Mutating a nanobody against metalloproteinase inhibitor 2

The target was the NTR domain of bovine metalloproteinase inhibitor 2: CSCSPVHPQQAFCNADIVIRAKAVNKKEVDSGNDIYGNPIKRIQYEIKQIKMFKGPDQDIEFIYTAPAAAVCGVSLDIGGKKEYLIAGKAEGNGNMHITLCDFIVPWDTLSATQKKSLNHRYQMGC

The starting nanobody, numbered sequentially rather than by an antibody scheme, was: EVQLLESGGGEVQPGGSLRLSCAASGFIFDGSPMHWYRQAPGKQREWVSTINPFVFQSYAESVKGRFTISRDNAKNTLYLQMSSLRAEDTAVYYCARDSYINLDEYVWGQGTLVTVKP

In silico complex, binder last:
Amino acid sequence: CSCSPVHPQQAFCNADIVIRAKAVNKKEVDSGNDIYGNPIKRIQYEIKQIKMFKGPDQDIEFIYTAPAAAVCGVSLDIGGKKEYLIAGKAEGNGNMHITLCDFIVPWDTLSATQKKSLNHRYQMGC
Amino acid sequence: EVQLLESGGGEVQPGGSLRLSCAASGFIFDGSPMHWYRQAPGKQREWVSTINPFVFQSYAESVKGRFTISRDNAKNTLYLQMSSLRAEDTAVYYCARDSYINLDEYVWGQGTLVTVKP
């Protein structure tokens, strides 16, 4: 995939959903067919949402992505302690989809100031 | 035209370190996810590591904790710092990016050989 470079503030504004979460499991799923009738395969990550910064009132249970990096899929570490800040798009069925072009960072790489900005400054700067 | 040129391969003893480089041209490097793959003799090419434009890094289980992917957007260069090398890391290492024309294709470099001698 080719991404348009954007600042993290703009990536926050463009996202439908921004959460702090960890991945607990994954599986490959069928996600319907494309316009030519070919099956669409995706990876479904079961996640544990730790905090919602932008999005619906209900916790996000599943995140979907393409099955490989070659097709813009995201590979999250599973079963460890690693937590992520994850921005992505809402789907018509209330689930979340992410690509390698989305704003995704390990939670432990964020400064205390950046973590505070997630609750206030990023939302206000849209 | 997109071009990727790997360098930094060589022979190393087990436990040693190498830093691979990939010089990129012909596209907007800053906005492109970049990947390392490797191919050992007689095996299929396998994914090693990915870095996205926001510098999210991911790794194959076999290299976690030993390899570090990074990028220098000012130099249009992708890096792979390899440490604690093992015999099973012997392979030709390729950098890659997605083709913007075909979702199923990567653009590949010619590769750089890493040999870890027993």
């Amino acid at each position: 995939c080719s991404c348009s470079p954007v600042h993290p503030q703009q990536a926050f504004c463009n996202a439908d959903i921004v959460i702090r979460a960890k991945a607990v499991n994954k599986k490959e799923v069928d996600s319907g067919n494309d316009i030519y009738g070919n099956p669409i395969k995706r990876i479904q990550y079961e996640i544990k949402q730790i905090k919602m910064f932008k999005g619906p009132d209900q916790d996000i249970e599943f995140i979907y992505t393409a099955p490989a990096a070659a097709v813009c899929g995201v590979s999250l570490d599973i079963g460890g302690k690693k937590e992520y800040l994850i921005a992505g798009k809402a789907e018509g069925n209330g689930n979340m989809h992410i690509t390698l072009c989305d704003f995704i960072v390990p939670w432990d790489t964020l400064s205390a100031t950046q973590k505070k900005s997630l609750n206030h400054r990023y939302q206000m700067g849209c | 035209e997109v071009q990727l040129l790997e360098s930094g391969g060589g022979e190393v003893q087990p436990g040693g370190s190498l830093r691979l480089s990939c010089a990129a041209s012909g596209f907007i490097f800053d906005g492109s996810p970049m990947h390392w793959y490797r191919q050992a003799p007689g095996k299929q090419r396998e994914w090693v590591s990915t870095i996205n434009p926001f510098v999210f890094q991911s790794y194959a289980e076999s290299v976690k904790g030993r390899f570090t992917i990074s990028r220098d957007n000012a130099k249009n260069t992708l890096y792979l710092q390899m440490s604690s090398l093992r015999a099973e890391d012997t392979a030709v290492y390729y950098c890659a990016r997605d083709s913007y024309i075909n979702l199923d294709e990567y653009v590949w470099g010619q590769g750089t050989l890493v040999t870890v001698k027993p």

All structures and binding effects here were computed, and experiments might show otherwise.

Mutant 1. Pro53Tyr replaced a CDR2 proline that rested against the target's Cys3. Relative to the starting design, which served as the baseline, it made the nanobody a poorer predicted binder. The mutant could not be placed reliably on the target. Tyrosine may have been too large, or the loop may have needed proline's rigidity.

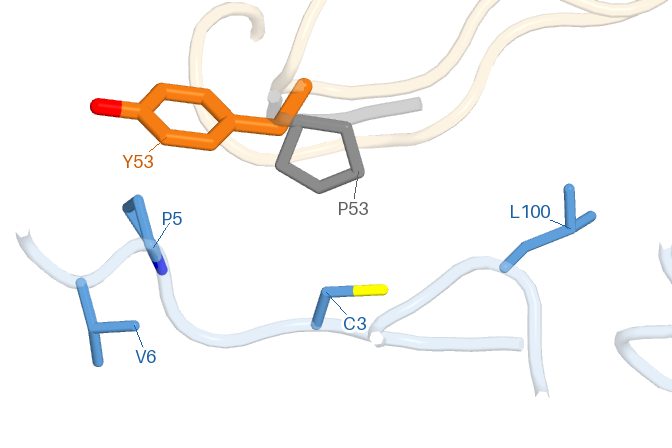
Pro53Tyr is shown near target Cys3, Pro5, Val6 and Leu100, with the old side chain gray, the new one orange and target residues blue. Throughout, dashed lines are the polar contacts of just the one model drawn; the discussion ignores those that don't recur across predictions.

Mutant 2. Thr50Leu + Asp98Lys changed a CDR2 threonine touching target Leu100 and a CDR3 aspartate that lay against target Cys1 and hydrogen-bonded to its backbone. The predicted verdict was destabilizing for binding. No dependable binding geometry emerged, and the effect of added bulk at position 50 could not be separated from the charge reversal at 98.

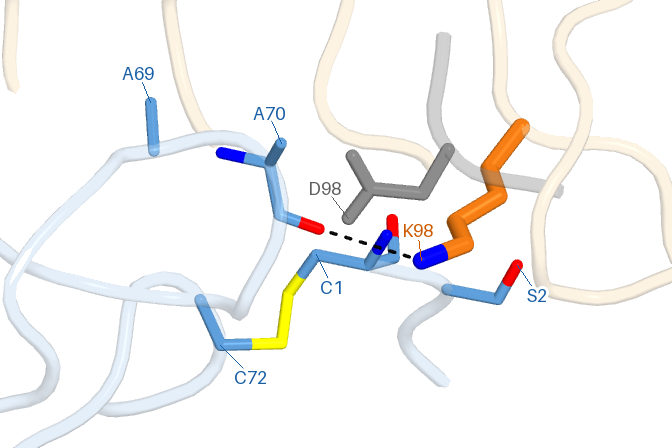
Asp98Lys is shown with target Cys1, Ser2, Ala69 and Ala70.

Mutant 3. Gly31Leu added a side chain in CDR1, where glycine formed a backbone-to-backbone hydrogen bond with target Cys3. With it in place, the target was predicted to be engaged worse than by the baseline. The mutant's position on the target was uncertain. Such a close approach of two backbones plausibly left little room for leucine.

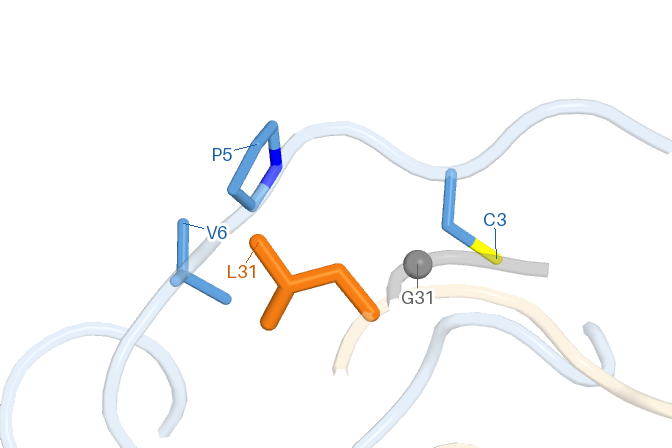
Gly31Leu is shown with target Cys3, Pro5 and Val6.

Mutant 4. Gly31Arg + Ser58Phe altered the same glycine and a CDR2 serine that grazed target Ser75. By the model's reckoning, this mutant was a weaker binder than the baseline. It gave no trustworthy complex. The result fitted a preference for glycine at position 31, although the phenylalanine could also have contributed.

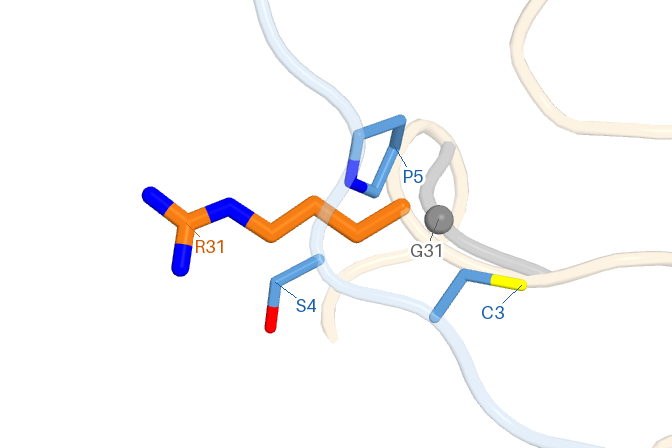
Gly31Arg is shown with target Cys3, Ser4 and Pro5.

Mutant 5. Phe56Leu exchanged a CDR2 ring that contacted target Val74, Leu76, Tyr84 and Ile104. Set against the baseline, the mutant was a stronger predicted binder, and it became the new baseline. Leucine kept target Tyr84 and Ile104 but traded Val74 and Leu76 for the strand residues Val105 and Pro106. Elsewhere, binder Thr50 gained target Ala69, while binder Pro33 and Phe54 lost target Cys1 and Val6, respectively. A smaller, branched side chain probably fitted this hydrophobic strand surface better than a flat ring.

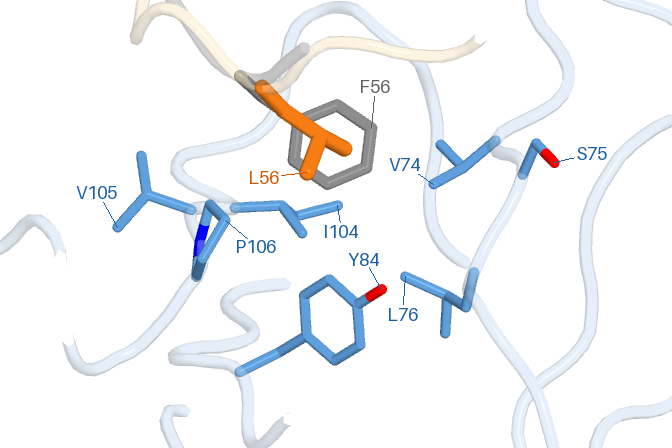
Phe56Leu is shown with target Val74, Leu76, Tyr84, Ile104, Val105 and Pro106.

Mutant 6. Ile28Trp enlarged a CDR1 residue that leaned on target Pro5. Relative to the baseline, it made the nanobody a poorer binder in the prediction. No reliable arrangement of the two proteins was found. Aromatic rings often stack well on proline, but tryptophan may have been too bulky here.

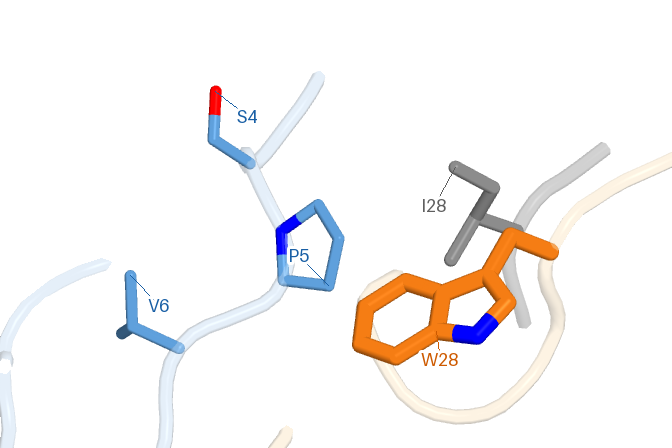
Ile28Trp is shown with target Ser4, Pro5 and Val6.

Mutant 7. Ile28Phe put a smaller aromatic ring at the same contact with target Pro5. The change was computed to destabilize binding. Phenylalanine still reached Pro5, and binder Pro33, Ser58 and Leu103 gained contacts with target Cys1, Ser75 and Val71, respectively, but binder Phe54 lost target Ala11. A ring at position 28 may have shifted the nanobody unfavorably, despite the added contacts.

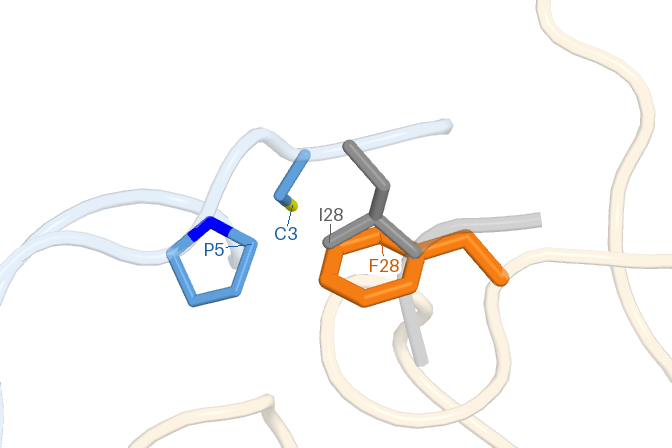
Ile28Phe is shown with target Cys3 and Pro5.

Mutant 8. Asp98Ile removed the carboxylate from the residue that touched target Cys1 and bonded to its backbone. With isoleucine in place, the target was engaged about as well in the model, and the baseline was kept. The hydrogen bond vanished but the packing remained. Binder Pro33 and Phe54 regained target Cys1 and Val6, and binder Tyr106 bonded to the backbone of target Ala69, which may have offset the loss.

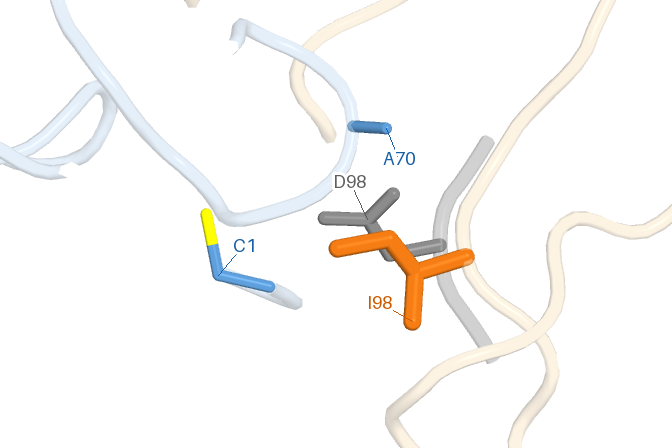
Asp98Ile is shown with target Cys1 and Ala70.

Mutant 9. Thr50Met + Phe54Leu changed two CDR2 residues, the threonine touching target Ala69 and Leu100 and the phenylalanine lying against target Ala11, Asp102 and Phe103. By the model's reckoning, this was a far weaker binder than the baseline. Its placement was too uncertain to read contacts from. Methionine may have crowded its site, leucine may have underfilled the ring's, or both.

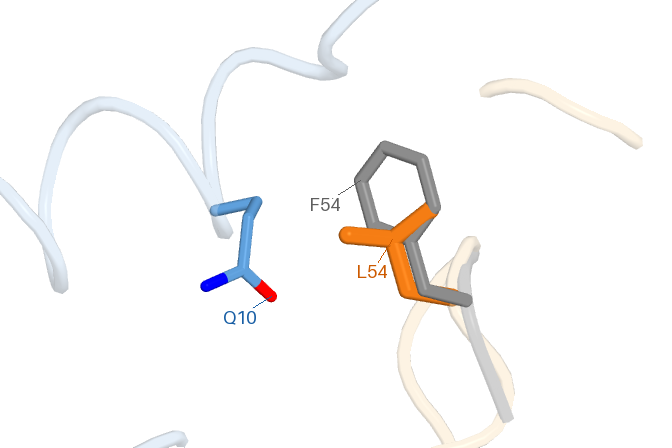
Phe54Leu is shown near target Gln10, with the old binder laid onto the new pose.

Mutant 10. Leu103Gly removed a CDR3 side chain that only brushed target Ala70. Set against the baseline, the mutant was a slightly stronger predicted binder, and the mutation was carried forward with Phe56Leu. Glycine made no lasting target contact, and binder Thr50 lost target Ala69. The contacts did not explain the small gain.

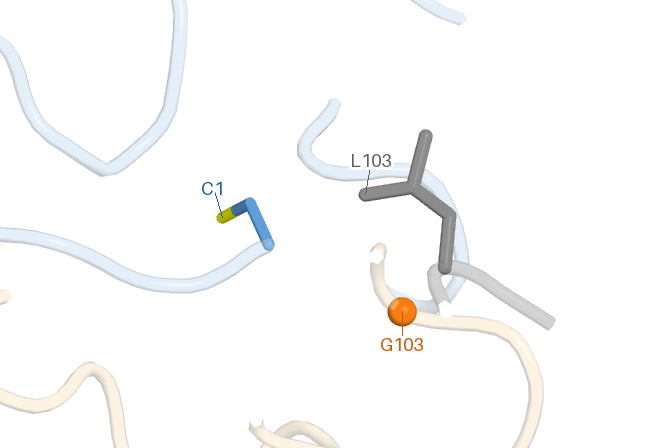
Leu103Gly is shown with target Cys1.

Mutant 11. Pro33Ile + Ser58Ile replaced a CDR1 proline touching target Cys3 and Leu100 and the serine that now rested on target Ser75. Relative to the baseline, the pair made the nanobody a better predicted binder, and both joined the baseline. Binder Ile33 kept proline's partners and added target Cys1, while binder Ile58 stayed on Ser75. Binder Ile28, Asn52 and Leu56 lost their packing against target Pro5, Leu100 and Tyr84, respectively. The isoleucines probably covered these target loops more fully, but neither could be credited alone.

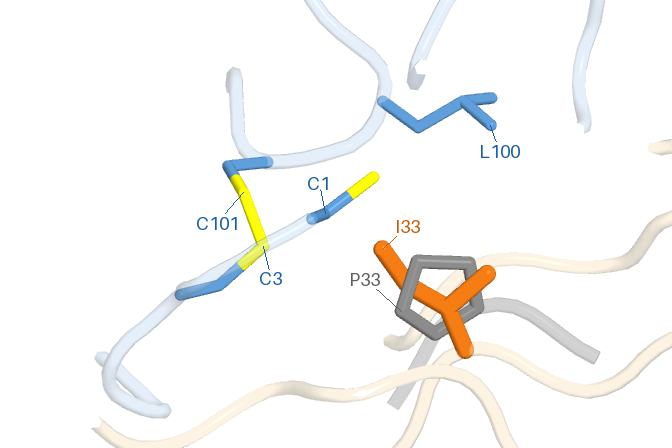
Pro33Ile is shown with target Cys1, Cys3, Leu100 and Cys101.

Mutant 12. Ser99Lys lengthened a CDR3 residue that, in this baseline, hydrogen-bonded to the backbone of target Cys1. The predicted effect on binding was destabilizing. Lysine merely skimmed target Cys1 and Ser2, and binder Phe54 lost a contact with target Pro8, although the backbone of binder Gly103 bonded to Ser2. Serine's short hydroxyl side chain likely suited a close approach to the target backbone that lysine could not reproduce.

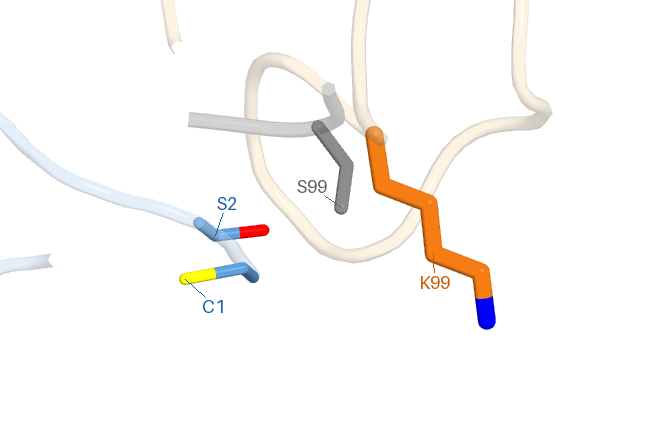
Ser99Lys is shown with target Cys1 and Ser2.

Mutant 13. Asp30Ser + Tyr106Lys changed a CDR1 aspartate with no persistent target contact and a CDR3 tyrosine lightly touching target Ala69 and Ala70. With both in place, predicted engagement was worse than for the baseline. Lysine only grazed Ala70. Binder Ile58 reached target Ala69 and binder Tyr100 bonded to target Ser4, but binder Thr50 lost target Leu100, and the salt bridge from framework Lys64 to target Asp77 disappeared. Those losses may have outweighed the gains.

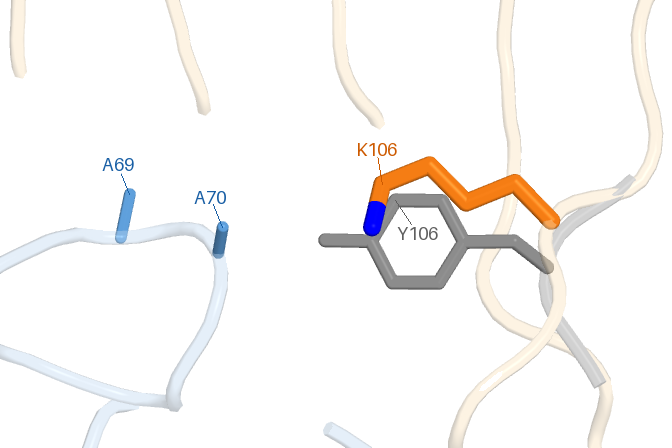
Tyr106Lys, from the double mutant, is shown with target Ala69 and Ala70.

Mutant 14. Tyr106Lys alone replaced the tyrosine beside target Ala69 and Ala70. By the model's reckoning, it was a weaker binder than the baseline, so this mutation did harm even without Asp30Ser. Yet lysine lay against Ala70 and bonded to its backbone, and binder Tyr100 gained target Ser2. The contacts did not account for the decline; perhaps tyrosine helped support the shape of CDR3.

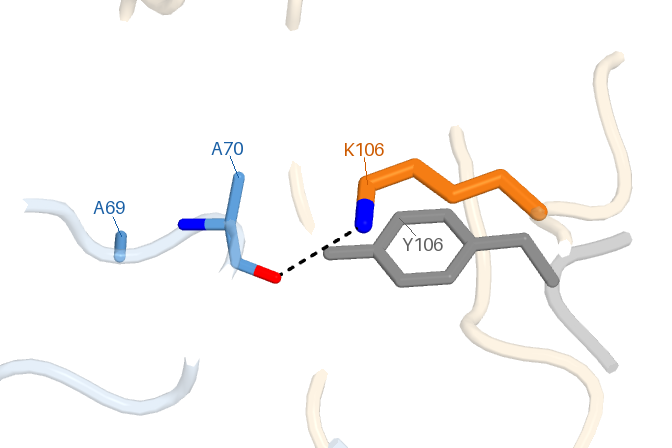
Tyr106Lys is shown with target Ala69 and Ala70.

Mutant 15. Ser99Tyr substituted an aromatic residue for the serine bonded to the backbone of target Cys1. Set against the baseline, the mutant was a weaker predicted binder. Like lysine, tyrosine lost that bond and only brushed target Cys1 and Ser2, while binder Phe54 again lost target Pro8. Binder Ile101 gained target Cys3 and Ser4. Similar results from a charged and an uncharged replacement suggested that size was the problem.

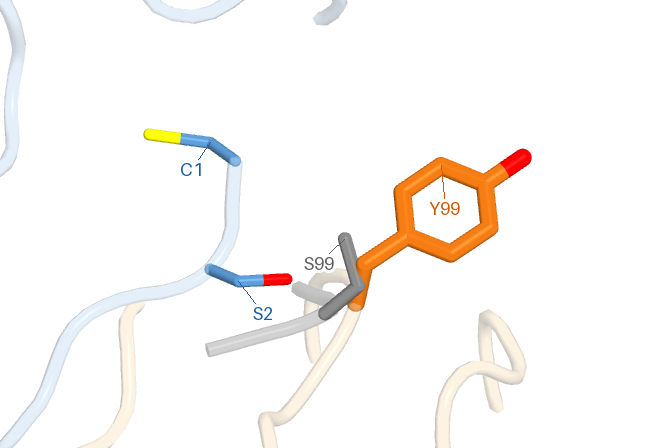
Ser99Tyr is shown with target Cys1 and Ser2.

Mutant 16. Thr50Leu + Ser99Lys changed the threonine on target Leu100 and the serine bonded to target Cys1. Relative to the baseline, they made the nanobody a far poorer predicted binder. Leucine still touched Leu100, but neither binder Asp98 nor Lys99 bonded to Cys1, and framework Trp47 lost target Ala69. Binder Ile28, Leu56 and Ile101 gained target Pro5, Tyr84 and Ser2, respectively. Since Ser99Lys alone cost less, leucine probably added harm, perhaps by crowding the nearby Trp47 contact.

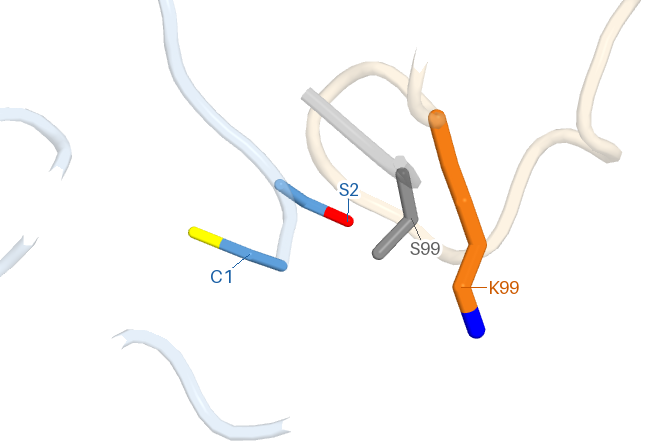
Ser99Lys, from the double mutant, is shown with target Cys1 and Ser2.

Mutant 17. Ser99Lys + Tyr106Arg put positive charges in place of the serine bonded to target Cys1 and the tyrosine near target Ala69 and Ala70. The computed verdict was destabilizing for binding. Binder Lys99 and Ile101 bonded through their backbones to target Ser2, and arginine scarcely reached Ala70. Binder Ile33 lost its contact with Cys1, binder Asp98 its bond there, and binder Lys64 its salt bridge. Bonds to Ser2 seemed a poor substitute for holding Cys1, though arginine's share remained unresolved.

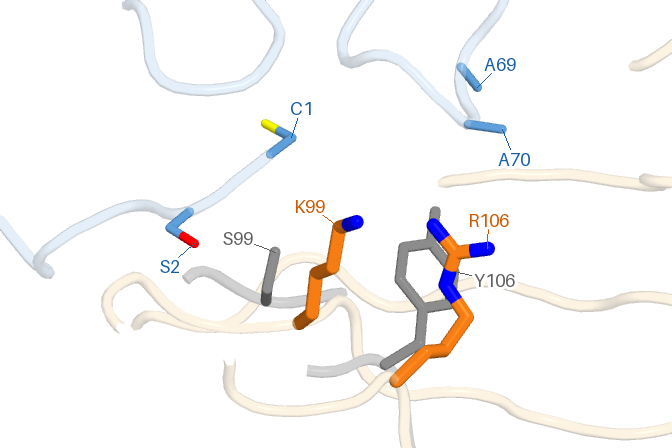
Ser99Lys + Tyr106Arg is shown with target Cys1, Ser2, Ala69 and Ala70.

Mutant 18. Ile58Tyr replaced the isoleucine resting on target Ser75. With tyrosine in place, the target was predicted to be engaged far worse than by the baseline. No credible bound geometry emerged. The target loop around Ser75 apparently accommodated serine or isoleucine but not a long, rigid ring, consistent with the earlier mutant containing Ser58Phe.

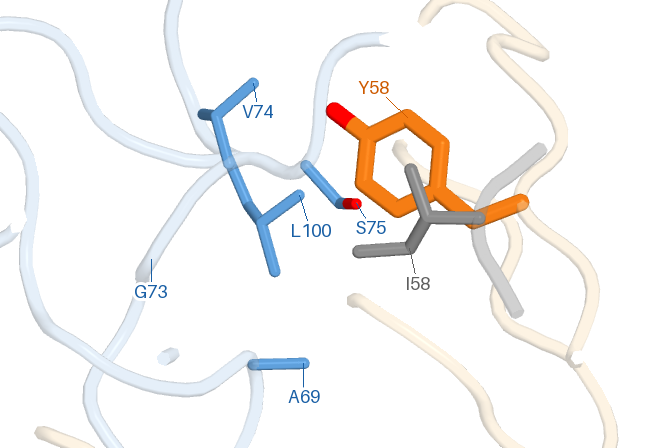
Ile58Tyr is shown with target Ala69, Gly73, Val74, Ser75 and Leu100.

Mutant 19. Asp98Trp replaced the aspartate that touched target Cys1 and bonded to its backbone. By the model's reckoning, this mutant was a weaker binder than the baseline. Tryptophan kept the packing without the bond, while binder Asn52, Leu56 and Tyr106 gained packing against target Leu100, Tyr84 and Ala70, respectively. Isoleucine had lost the same bond at no evident cost, so bulk was a likelier cause, although that comparison involved an earlier baseline.

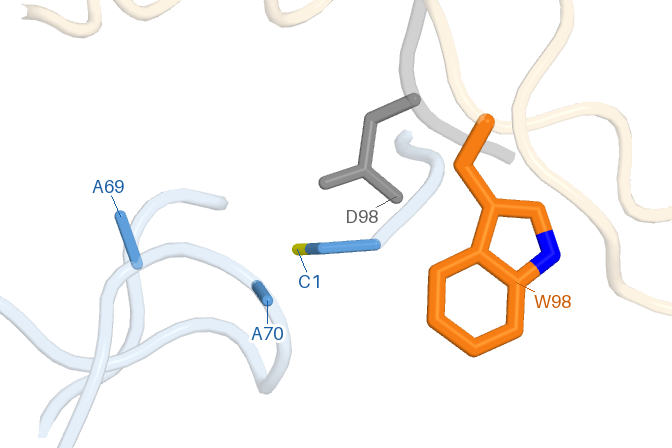
Asp98Trp is shown with target Cys1, Ala69 and Ala70.

The best design overall was mutant 11, carrying Pro33Ile + Phe56Leu + Ser58Ile + Leu103Gly. It was predicted to bind far better than the start, with moderate confidence in its modelled interface.

Its sequence was: EVQLLESGGGEVQPGGSLRLSCAASGFIFDGSIMHWYRQAPGKQREWVSTINPFVLQIYAESVKGRFTISRDNAKNTLYLQMSSLRAEDTAVYYCARDSYINGDEYVWGQGTLVTVKP

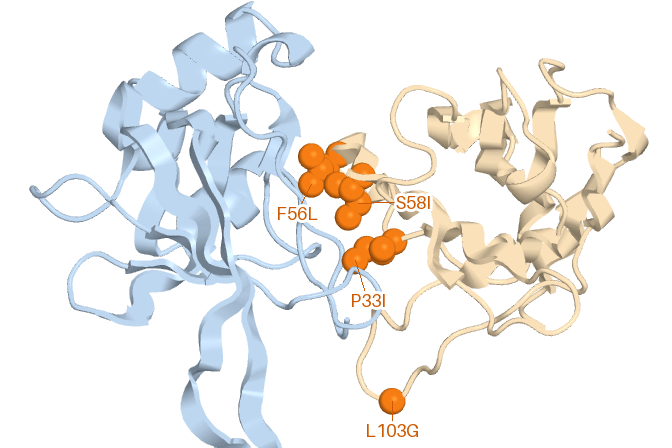
The whole final complex is shown with the target pale blue, the binder pale orange and the side chains that differ from the start as orange spheres.

For this target, the predictions favored medium-sized, branched hydrophobic side chains on the binder: Leu56 against target Ile104 and, tested only as a pair, Ile33 against target Cys1, Cys3 and Leu100 with Ile58 against target Ser75. At the target's N-terminus they favored a small serine at binder position 99, bonded to the Cys1 backbone. Binder Asp98 bonded there too, although isoleucine was tolerated. Glycine at binder position 103 was slightly preferred to leucine.

The rest of the modelled interface was carried by binder Phe54 against target Pro8, Ala11, Asp102 and Phe103, binder Thr50 and Asn52 at target Leu100, and binder Tyr100 on target Pro5. From the framework, Trp47 met target Ala69 and Lys64 paired with target Asp77.

The predictions argued against aromatic rings at binder positions 28, 53 and 58, tryptophan at 98, large residues at 31 and 99, and lysine at 106. Enlarging binder Thr50 or shrinking Phe54 also looked unfavorable, though only in double mutants. Overall, they favored a close fit of compact side chains over added bulk, even when that bulk brought new contacts.